Mutating an antibody Fv against a ParB/Sulfiredoxin domain-containing protein

The target was a bacterial ParB/Sulfiredoxin domain-containing protein, or possibly one domain of it: MDDVSDLRWEALDIVHRVQPAEGSWPEVLHDLHWNDGWRIEAIRNDILARGACTIPIRVTSTESGFRVVDGHRRVAAALSLLVDVPVEIVNGDEA

The starting Fv, numbered sequentially along each chain, was: VH: EVQLVESGAEVKKPGSSVKVSCKASGGTFNNYVFSWVRQAPGQGLEWMGGIIVLFDSTNYAQKFQGRVTITADRSTSTVYMELSGLRSEDTAVYYCARGGGISSPYDFTLWGRGTLVTVSS VL: QSVLTQPPSASGTPGQRVTISCSGSSSNIGADVAYWYQQLPGTAPKLLIYRNDKRASGVPDRFSGSKSGTSASLAISGLRSEDEADYYCATLDRRRGGFVFGGGTKLTVL

A model of the two together, with the target as the first chain:
């Protein structure tokens, strides 16, 4: 169910139900927190200051569900705050 | 009021192992990253590894991979570091340090006072 | 020795501005943020600067950090005798997959 104009998904649902671009969410989150943590922290601070995540992640349909094509850092930041993120469903595999 | 208290100084023989504890008091434990940093006498600082408690996720410096194990016990708010195959060059002060949060693993804003481990034959 | 090169010593007189350099590579400072730690004699280290140029809580504004290319710099303006300490730069090194400290700089206040 995707209403592209107002679509928002909980970060917790994303990591349980939507695939990352490559690998697994445990692998992605390990890498992001240990190796890219300052970018995650910057996004967390922006979310806290604005009261919401305002920049959508980009997601594509697959035969088995959905896959994040852009916005893994925003998913990680939103997950750490237990908030939702705006979602833009895109077609094609330009990655 | 938040403190990190390491276990006491130890004297060890070459080839043995040491396990140092670091108890965090006065604050939330689960939302932090804890690291171990050592300093040999007259030498610089050396990051050994750390643990993101919330995810039970460890990262070790390449130099110590295979010899160091870092664990956390949430029920006691204690982090442990075990170093095996001890050699004389492992003689150092071992510090535990707390990061700023799970996305700030290397912002060591809180440090223990350190514990001396001496390896002598 | 360390992948981050610092001068082993630096000195200045009270009121002077001193800088401490930290030279890295594209796999560390060039790709990631720099940190600075102060270690007063006989004490645990203390975070001064994180994410290149942000001061930790309680650090005076006479301490500043910067990054350019593969190098980082710590500047101390209005030097005071209590600034006499060892200073370490640090960063993530992607080739080694972990956090690394520079060799340290002993700052003497004359």
């Amino acid at each position: 169910m995707d209403d592209v104009s107002d679509l928002r998904w909980e970060a917790l649902d994303i990591v349980h139900r939507v695939q990352p671009a490559e690998g697994s969410w445990p692998e992605v989150l390990h890498d992001l927190h240990w190796n890219d943590g300052w970018r995650i922290e910057a996004i967390r601070n922006d979310i806290l200051a604005r009261g919401a995540c305002t920049i959508p992640i980009r997601v594509t349909s697959t035969e088995s569900g959905f896959r994040v094509v852009d916005g893994h850092r925003r998913v990680a930041a939103a997950l750490s705050l237990l908030v939702d993120v705006p979602v833009e469903i895109v077609n094609g595999d330009e990655a | 009021e938040v403190q990190l208290v390491e276990s006491g100084a130890e004297v060890k023989k070459p080839g043995s192992s040491v396990k140092v504890s670091c108890k965090a008091s006065g604050g939330t434990f689960n939302n932090y990253v804890f690291s171990w940093v050592r300093q040999a006498p007259g030498q610089g600082l050396e990051w050994m590894g750390g643990i993101i408690v919330l995810f039970d996720s460890t990262n070790y410096a390449q130099k110590f991979q295979g010899r160091v194990t870092i664990t956390a016990d949430r029920s006691t708010s204690t982090v442990y570091m075990e170093l095996s195959g001890l050699r004389s060059e492992d003689t150092a002060v071992y510090y535990c340090a707390r990061g700023g949060g799970i996305s700030s693993p290397y912002d060591f804003t809180l440090w223990g006072r350190g514990t001396l481990v001496t390896v002598s034959s | 020795q360390s992948v981050l090169t610092q001068p082993p010593s630096a000195s200045g007189t009270p009121g002077q501005r001193v800088t401490i350099s930290c030279s890295g590579s594209s796999s560390n400072i060039g790709a990631d943020v720099a940190y600075w730690y102060q270690q007063l004699p006989g004490t645990a280290p203390k975070l001064l600067i994180y994410r290149n140029d942000k001061r930790a809580s309680g650090v005076p504004d006479r301490f500043s950090g910067s990054k350019s290319g593969t190098s980082a710099s710590l500047a101390i303006s209005g030097l005071r005798s209590e600034d006499e300490a060892d200073y370490y730069c640090a960063t993530l090194d992607r080739r080694r997959g972990g956090f690394v400290f520079g060799g340290g700089t002993k700052l003497t206040v004359l």

Binding was never measured, and all structures and outcomes described here were computed predictions.

Trial 1. The first mutations were heavy-chain S57→D / light-chain L92→H. The serine had hydrogen-bonded to target H30 and W34, and the leucine had rested against target N35. The pair was expected to enhance affinity and gave the new working design. D57 kept both bonds and also packed against H30, while H92 added a hydrogen bond to N35. Elsewhere, light-chain D32 gained a bond to target W38, and heavy-chain I102 lost its backbone bond to target H33. Better polar pairing probably helped, though neither mutation could be credited alone.

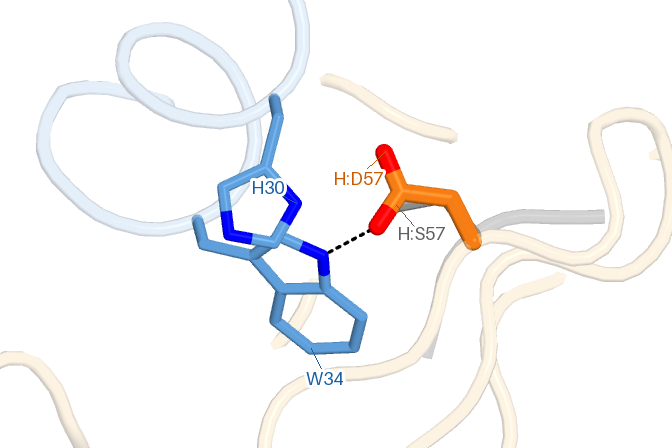
Heavy-chain S57→D beside target H30 and W34, with the old side chain gray, the new one orange and target residues blue. Throughout, dashed lines are the polar contacts of just the one model drawn; the discussion ignores those that don't recur across predictions.

Trial 2. Heavy-chain V33→M / I52→Y changed two residues lying against target W34, with I52 also touching target H33. The variant came out far behind in the prediction. It could not be placed reliably on the target. Larger side chains may have crowded the tryptophan, but either could have been responsible.

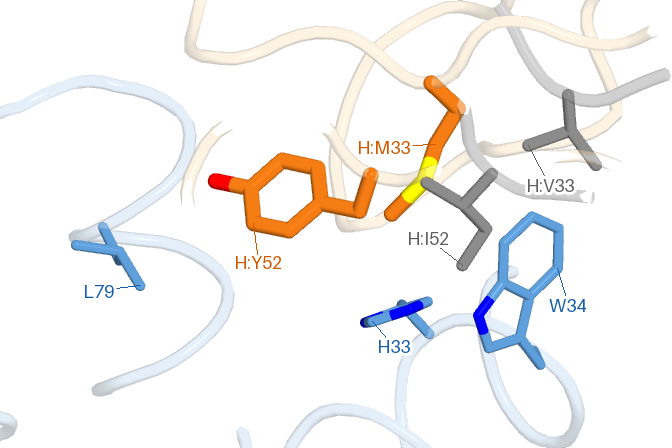
Heavy-chain V33→M / I52→Y with target H33, W34 and L79.

Trial 3. Heavy-chain P105→V replaced a CDR-H3 proline that leaned on target W34. Predicted affinity was essentially unchanged, and the proline stayed. Valine touched both W34 and target H33, and heavy-chain I102 reached target S80. Another compact nonpolar residue apparently served equally well.

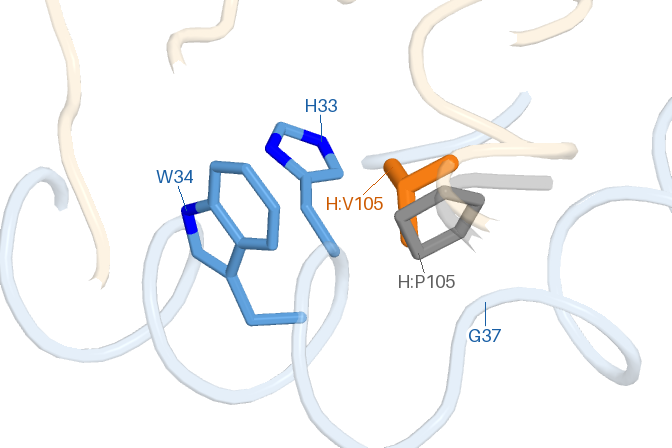
Heavy-chain P105→V with target H33, W34 and G37.

Trial 4. Heavy-chain P105→T put a hydroxyl at the same contact with target W34. It finished level with the working design and was not kept. Threonine stayed against W34 and hydrogen-bonded to the backbone of target H33. However, heavy-chain I102 left H33, and the backbone of light-chain A31 lost a bond to target R39, so gains and losses may have cancelled.

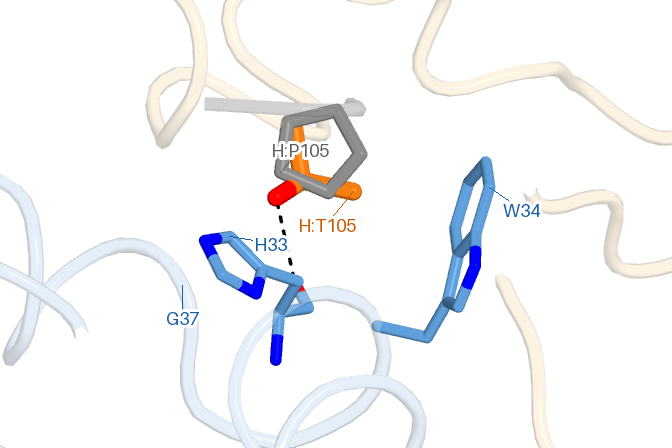
Heavy-chain P105→T with target H33, W34 and G37.

Trial 5. Heavy-chain G50→V / light-chain V33→I enlarged a glycine that grazed target W34 and a valine that lay against target W38. A large reduction in affinity was predicted. No dependable binding geometry emerged. Valine may not have fitted where glycine had been, but the isoleucine could not be ruled out as the cause.

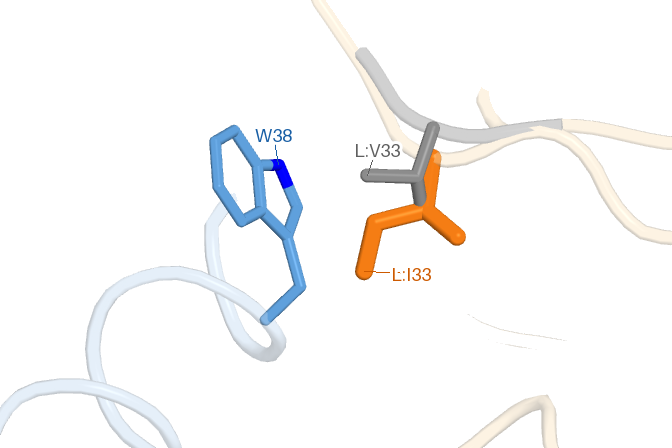
Light-chain V33→I, overlaid on the working design's pose, with target W38.

Trial 6. Next came heavy-chain Y106→T / light-chain G98→V. The tyrosine had packed against target W34 and hydrogen-bonded to its backbone, while the glycine had only brushed target N35. This pair came out behind in the prediction. Neither new residue held a lasting target contact. Among other shifts, heavy-chain I102 moved from target H33 to R44 and S80, and light-chain H92 bonded to the W34 backbone. Threonine was probably too short to replace tyrosine, although its effect was not isolated.

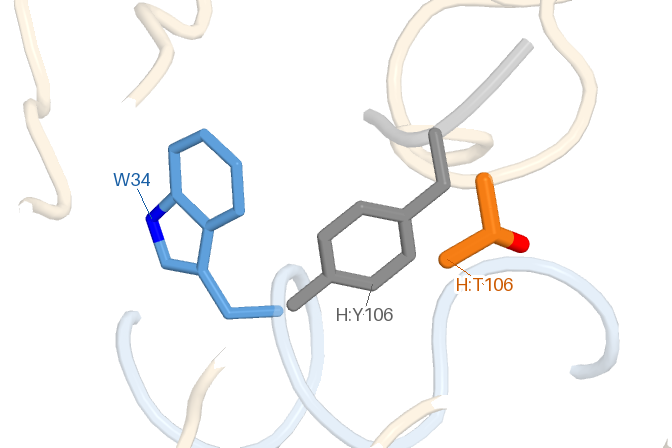
Heavy-chain Y106→T with target W34.

Trial 7. Light-chain V33→P altered the CDR-L1 valine next to target W38. The mutation was expected to enhance affinity and joined the working design. Proline still lay against W38, and the backbone bond from light-chain A31 to target R39 disappeared. The contacts did not explain the gain, but the proline ring may have suited the flat indole or steadied the loop.

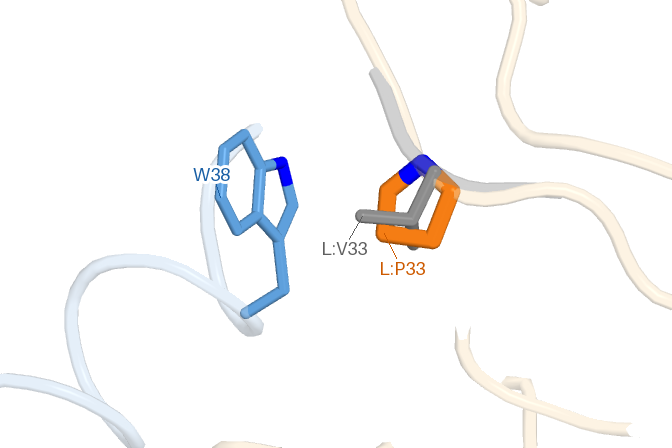
Light-chain V33→P with target W38.

Trial 8. Heavy-chain L54→I changed a CDR-H2 residue with no persistent target contact. The prediction hardly moved, and leucine was retained. Isoleucine likewise stayed clear of the target, which probably explained the indifference. Heavy-chain N59 gained contact with target H30, and heavy-chain S104 a bond to target E41, without evident benefit.

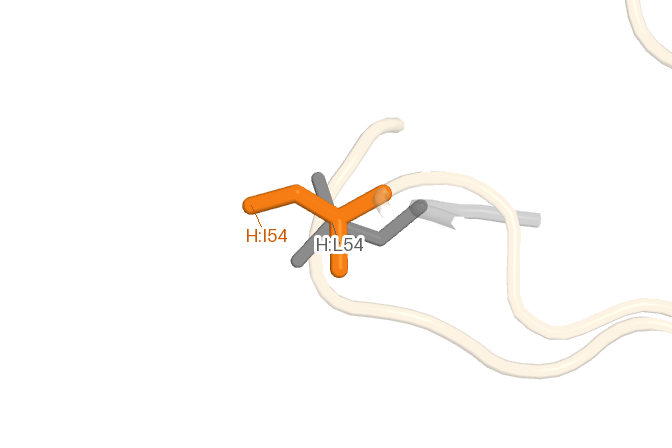
Heavy-chain L54→I, with no target residue near enough to draw.

Trial 9. Heavy-chain I51→L exchanged isomers at a position only skimming target W34. Expected affinity remained about the same, so the working design stood. Leucine was just as marginal a contact, suggesting that this side chain contributed little to recognition.

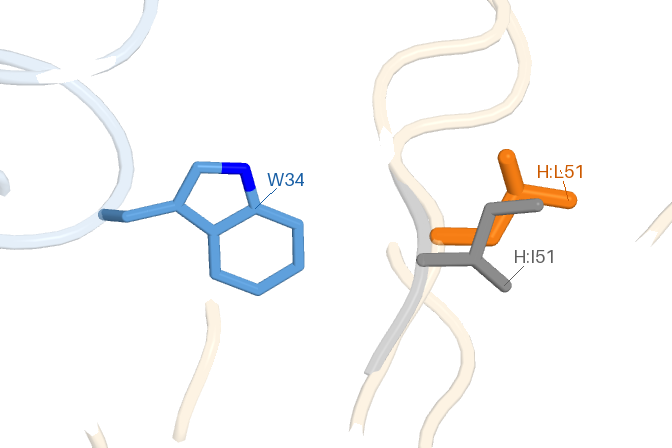
Heavy-chain I51→L with target W34.

Trial 10. Heavy-chain S104→A removed the hydroxyl from a CDR-H3 residue in faint contact with target E41. The variant came out neither ahead nor behind and was set aside. Alanine touched E41 just as lightly, so the hydroxyl appeared dispensable.

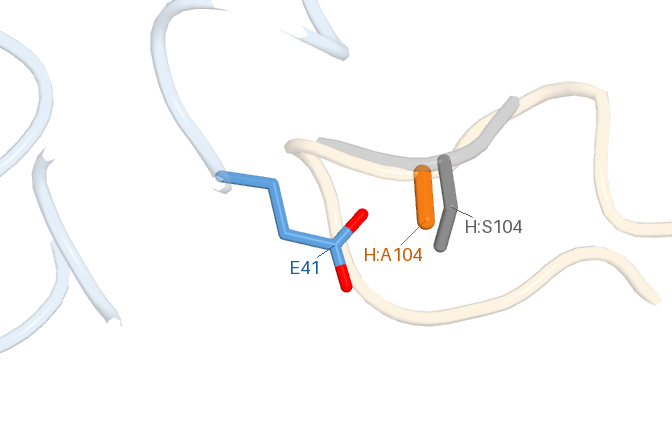
Heavy-chain S104→A with target E41.

Trial 11. Heavy-chain S104→G removed the whole side chain from that position near target E41. This was expected to reduce affinity. Glycine only grazed target G37 and E41, and light-chain D32 lost its bond to target W38. Since alanine had been tolerated, the likelier cause was the extra flexibility that glycine gives a loop.

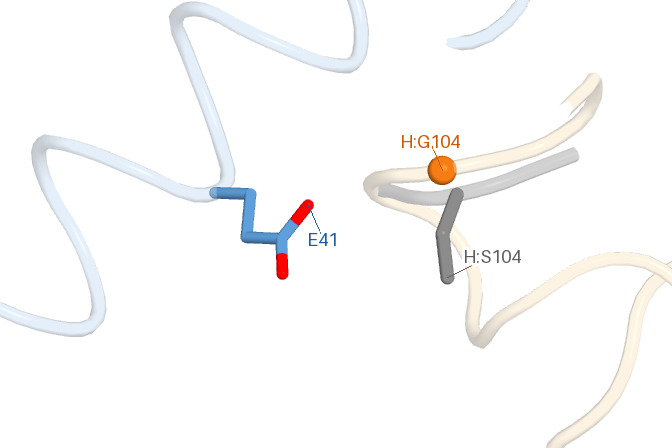
Heavy-chain S104→G with target E41.

Trial 12. Light-chain H92→Y replaced the histidine that touched and hydrogen-bonded to target N35. The prediction put it far behind the working design. Tyrosine pressed against target W34 and N35 without that bond. Light-chain R94 gained contacts with N35, but light-chain D32 lost its bond to target W38, and heavy-chain S103 left target I40. The larger ring probably spoiled the polar match and disturbed the surrounding fit.

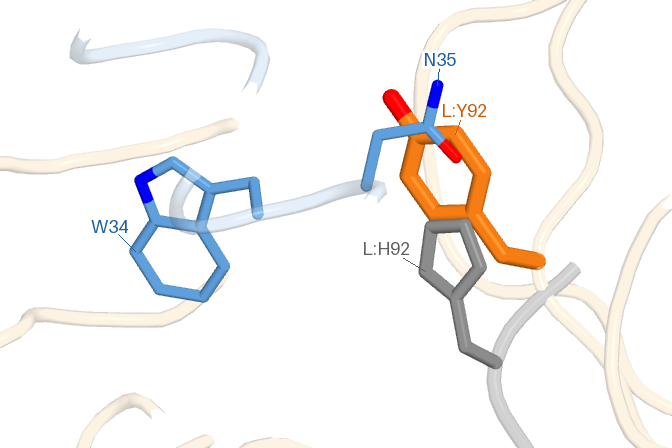
Light-chain H92→Y with target W34 and N35.

Trial 13. Heavy-chain I51→L / I102→W changed one isoleucine at the fringe of target W34 and another lying against target H33. Together they were predicted to reduce affinity. L51 remained peripheral, W102 touched target H33 and S80, and heavy-chain S103 and S104 both bonded to target E41. Because I51→L alone had been neutral, the bulky tryptophan was the likely cause, although the added contacts did not reveal why.

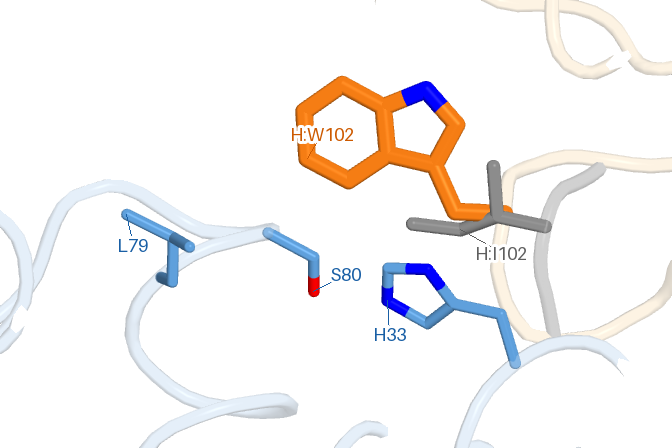
Heavy-chain I102→W with target H33, L79 and S80.

Trial 14. Heavy-chain T58→P replaced a threonine in slight contact with target H30 and W34. It made no appreciable difference to predicted affinity and was not carried forward. Proline remained on the margin, while the backbone of heavy-chain D57 bonded to W34 and heavy-chain N59 met H30. The loop seemed to accept the constraint without profiting from it.

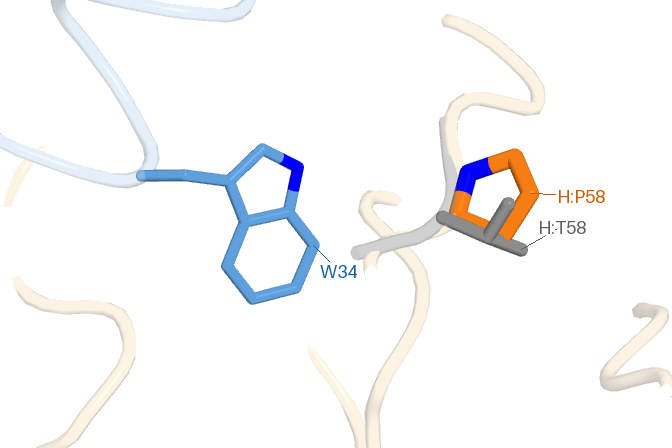
Heavy-chain T58→P with target W34.

Trial 15. Heavy-chain D57→E lengthened the aspartate that hydrogen-bonded to target H30 and W34. Affinity was expected to fall sharply. The prediction yielded no trustworthy arrangement of the complex. Serine and aspartate had both made these bonds, and glutamate kept the charge, so the extra methylene probably carried the carboxylate beyond its partners.

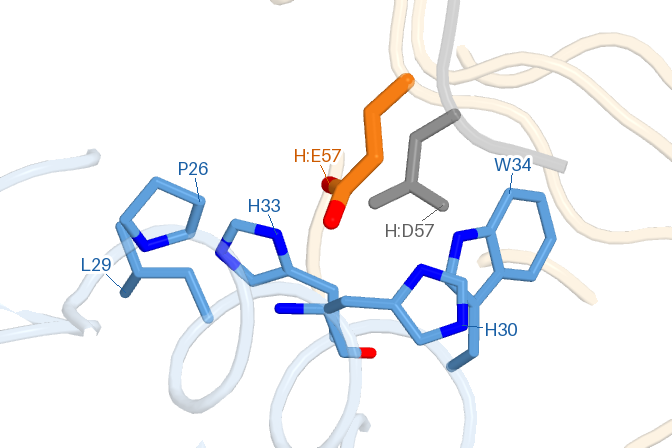
Heavy-chain D57→E with target P26, L29, H30, H33 and W34.

Trial 16. Heavy-chain V33→P changed the CDR-H1 valine that rested on target W34. It came out ahead in the prediction and entered the working design. Proline itself had no sustained target contact. Heavy-chain N59, however, met target H30, and heavy-chain S103 settled against target G37 and bonded to target E41. The benefit was probably indirect, through a loop shape that let other residues sit closer.

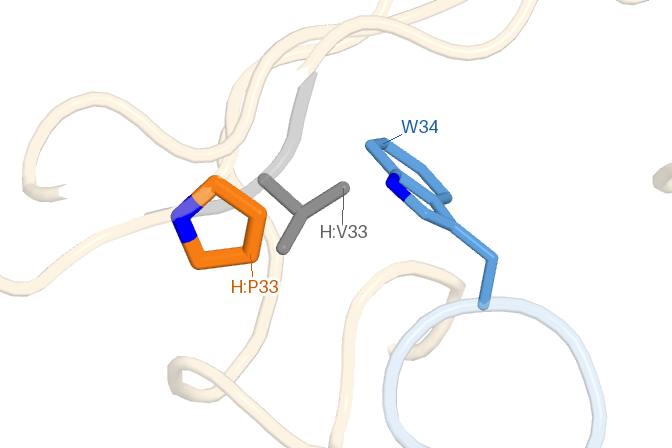
Heavy-chain V33→P with target W34.

The best design combined heavy-chain V33→P / S57→D with light-chain V33→P / L92→H. It came out far ahead of the starting Fv, with a confidently predicted interface. Its sequence was: VH: EVQLVESGAEVKKPGSSVKVSCKASGGTFNNYPFSWVRQAPGQGLEWMGGIIVLFDDTNYAQKFQGRVTITADRSTSTVYMELSGLRSEDTAVYYCARGGGISSPYDFTLWGRGTLVTVSS VL: QSVLTQPPSASGTPGQRVTISCSGSSSNIGADPAYWYQQLPGTAPKLLIYRNDKRASGVPDRFSGSKSGTSASLAISGLRSEDEADYYCATHDRRRGGFVFGGGTKLTVL

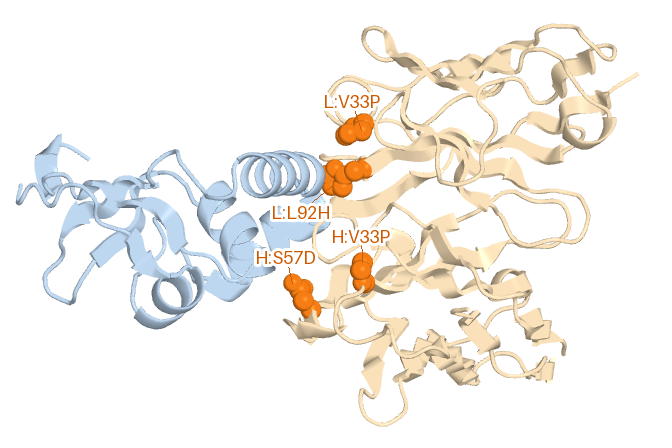
The whole final complex, with the target pale blue, the binder pale orange and the mutated side chains as orange spheres.

The predictions favored a binder that enclosed the helical target residues H33 and W34 with nonpolar and aromatic side chains, supplied by heavy-chain I52, F55, I102, P105 and Y106, the last also bonding to the W34 backbone. Around this core they favored polar groups of the appropriate reach: aspartate at heavy-chain 57 for target H30 and W34, and histidine at light-chain 92 for target N35. Small residues at heavy-chain 103 and 104 faced target E41. Proline was preferred to valine at position 33 of both chains, lying against target W38 in the light chain and apparently acting indirectly in the heavy chain.

Alanine at heavy-chain 104 and valine or threonine at heavy-chain 105 were tolerated. The predictions disfavored glutamate at heavy-chain 57, tyrosine at light-chain 92, glycine at heavy-chain 104 and probably tryptophan at heavy-chain 102. Paired mutations also cautioned against adding bulk around target W34 or shortening heavy-chain Y106. Side-chain size and loop shape appeared to matter more to predicted affinity than simply adding contacts.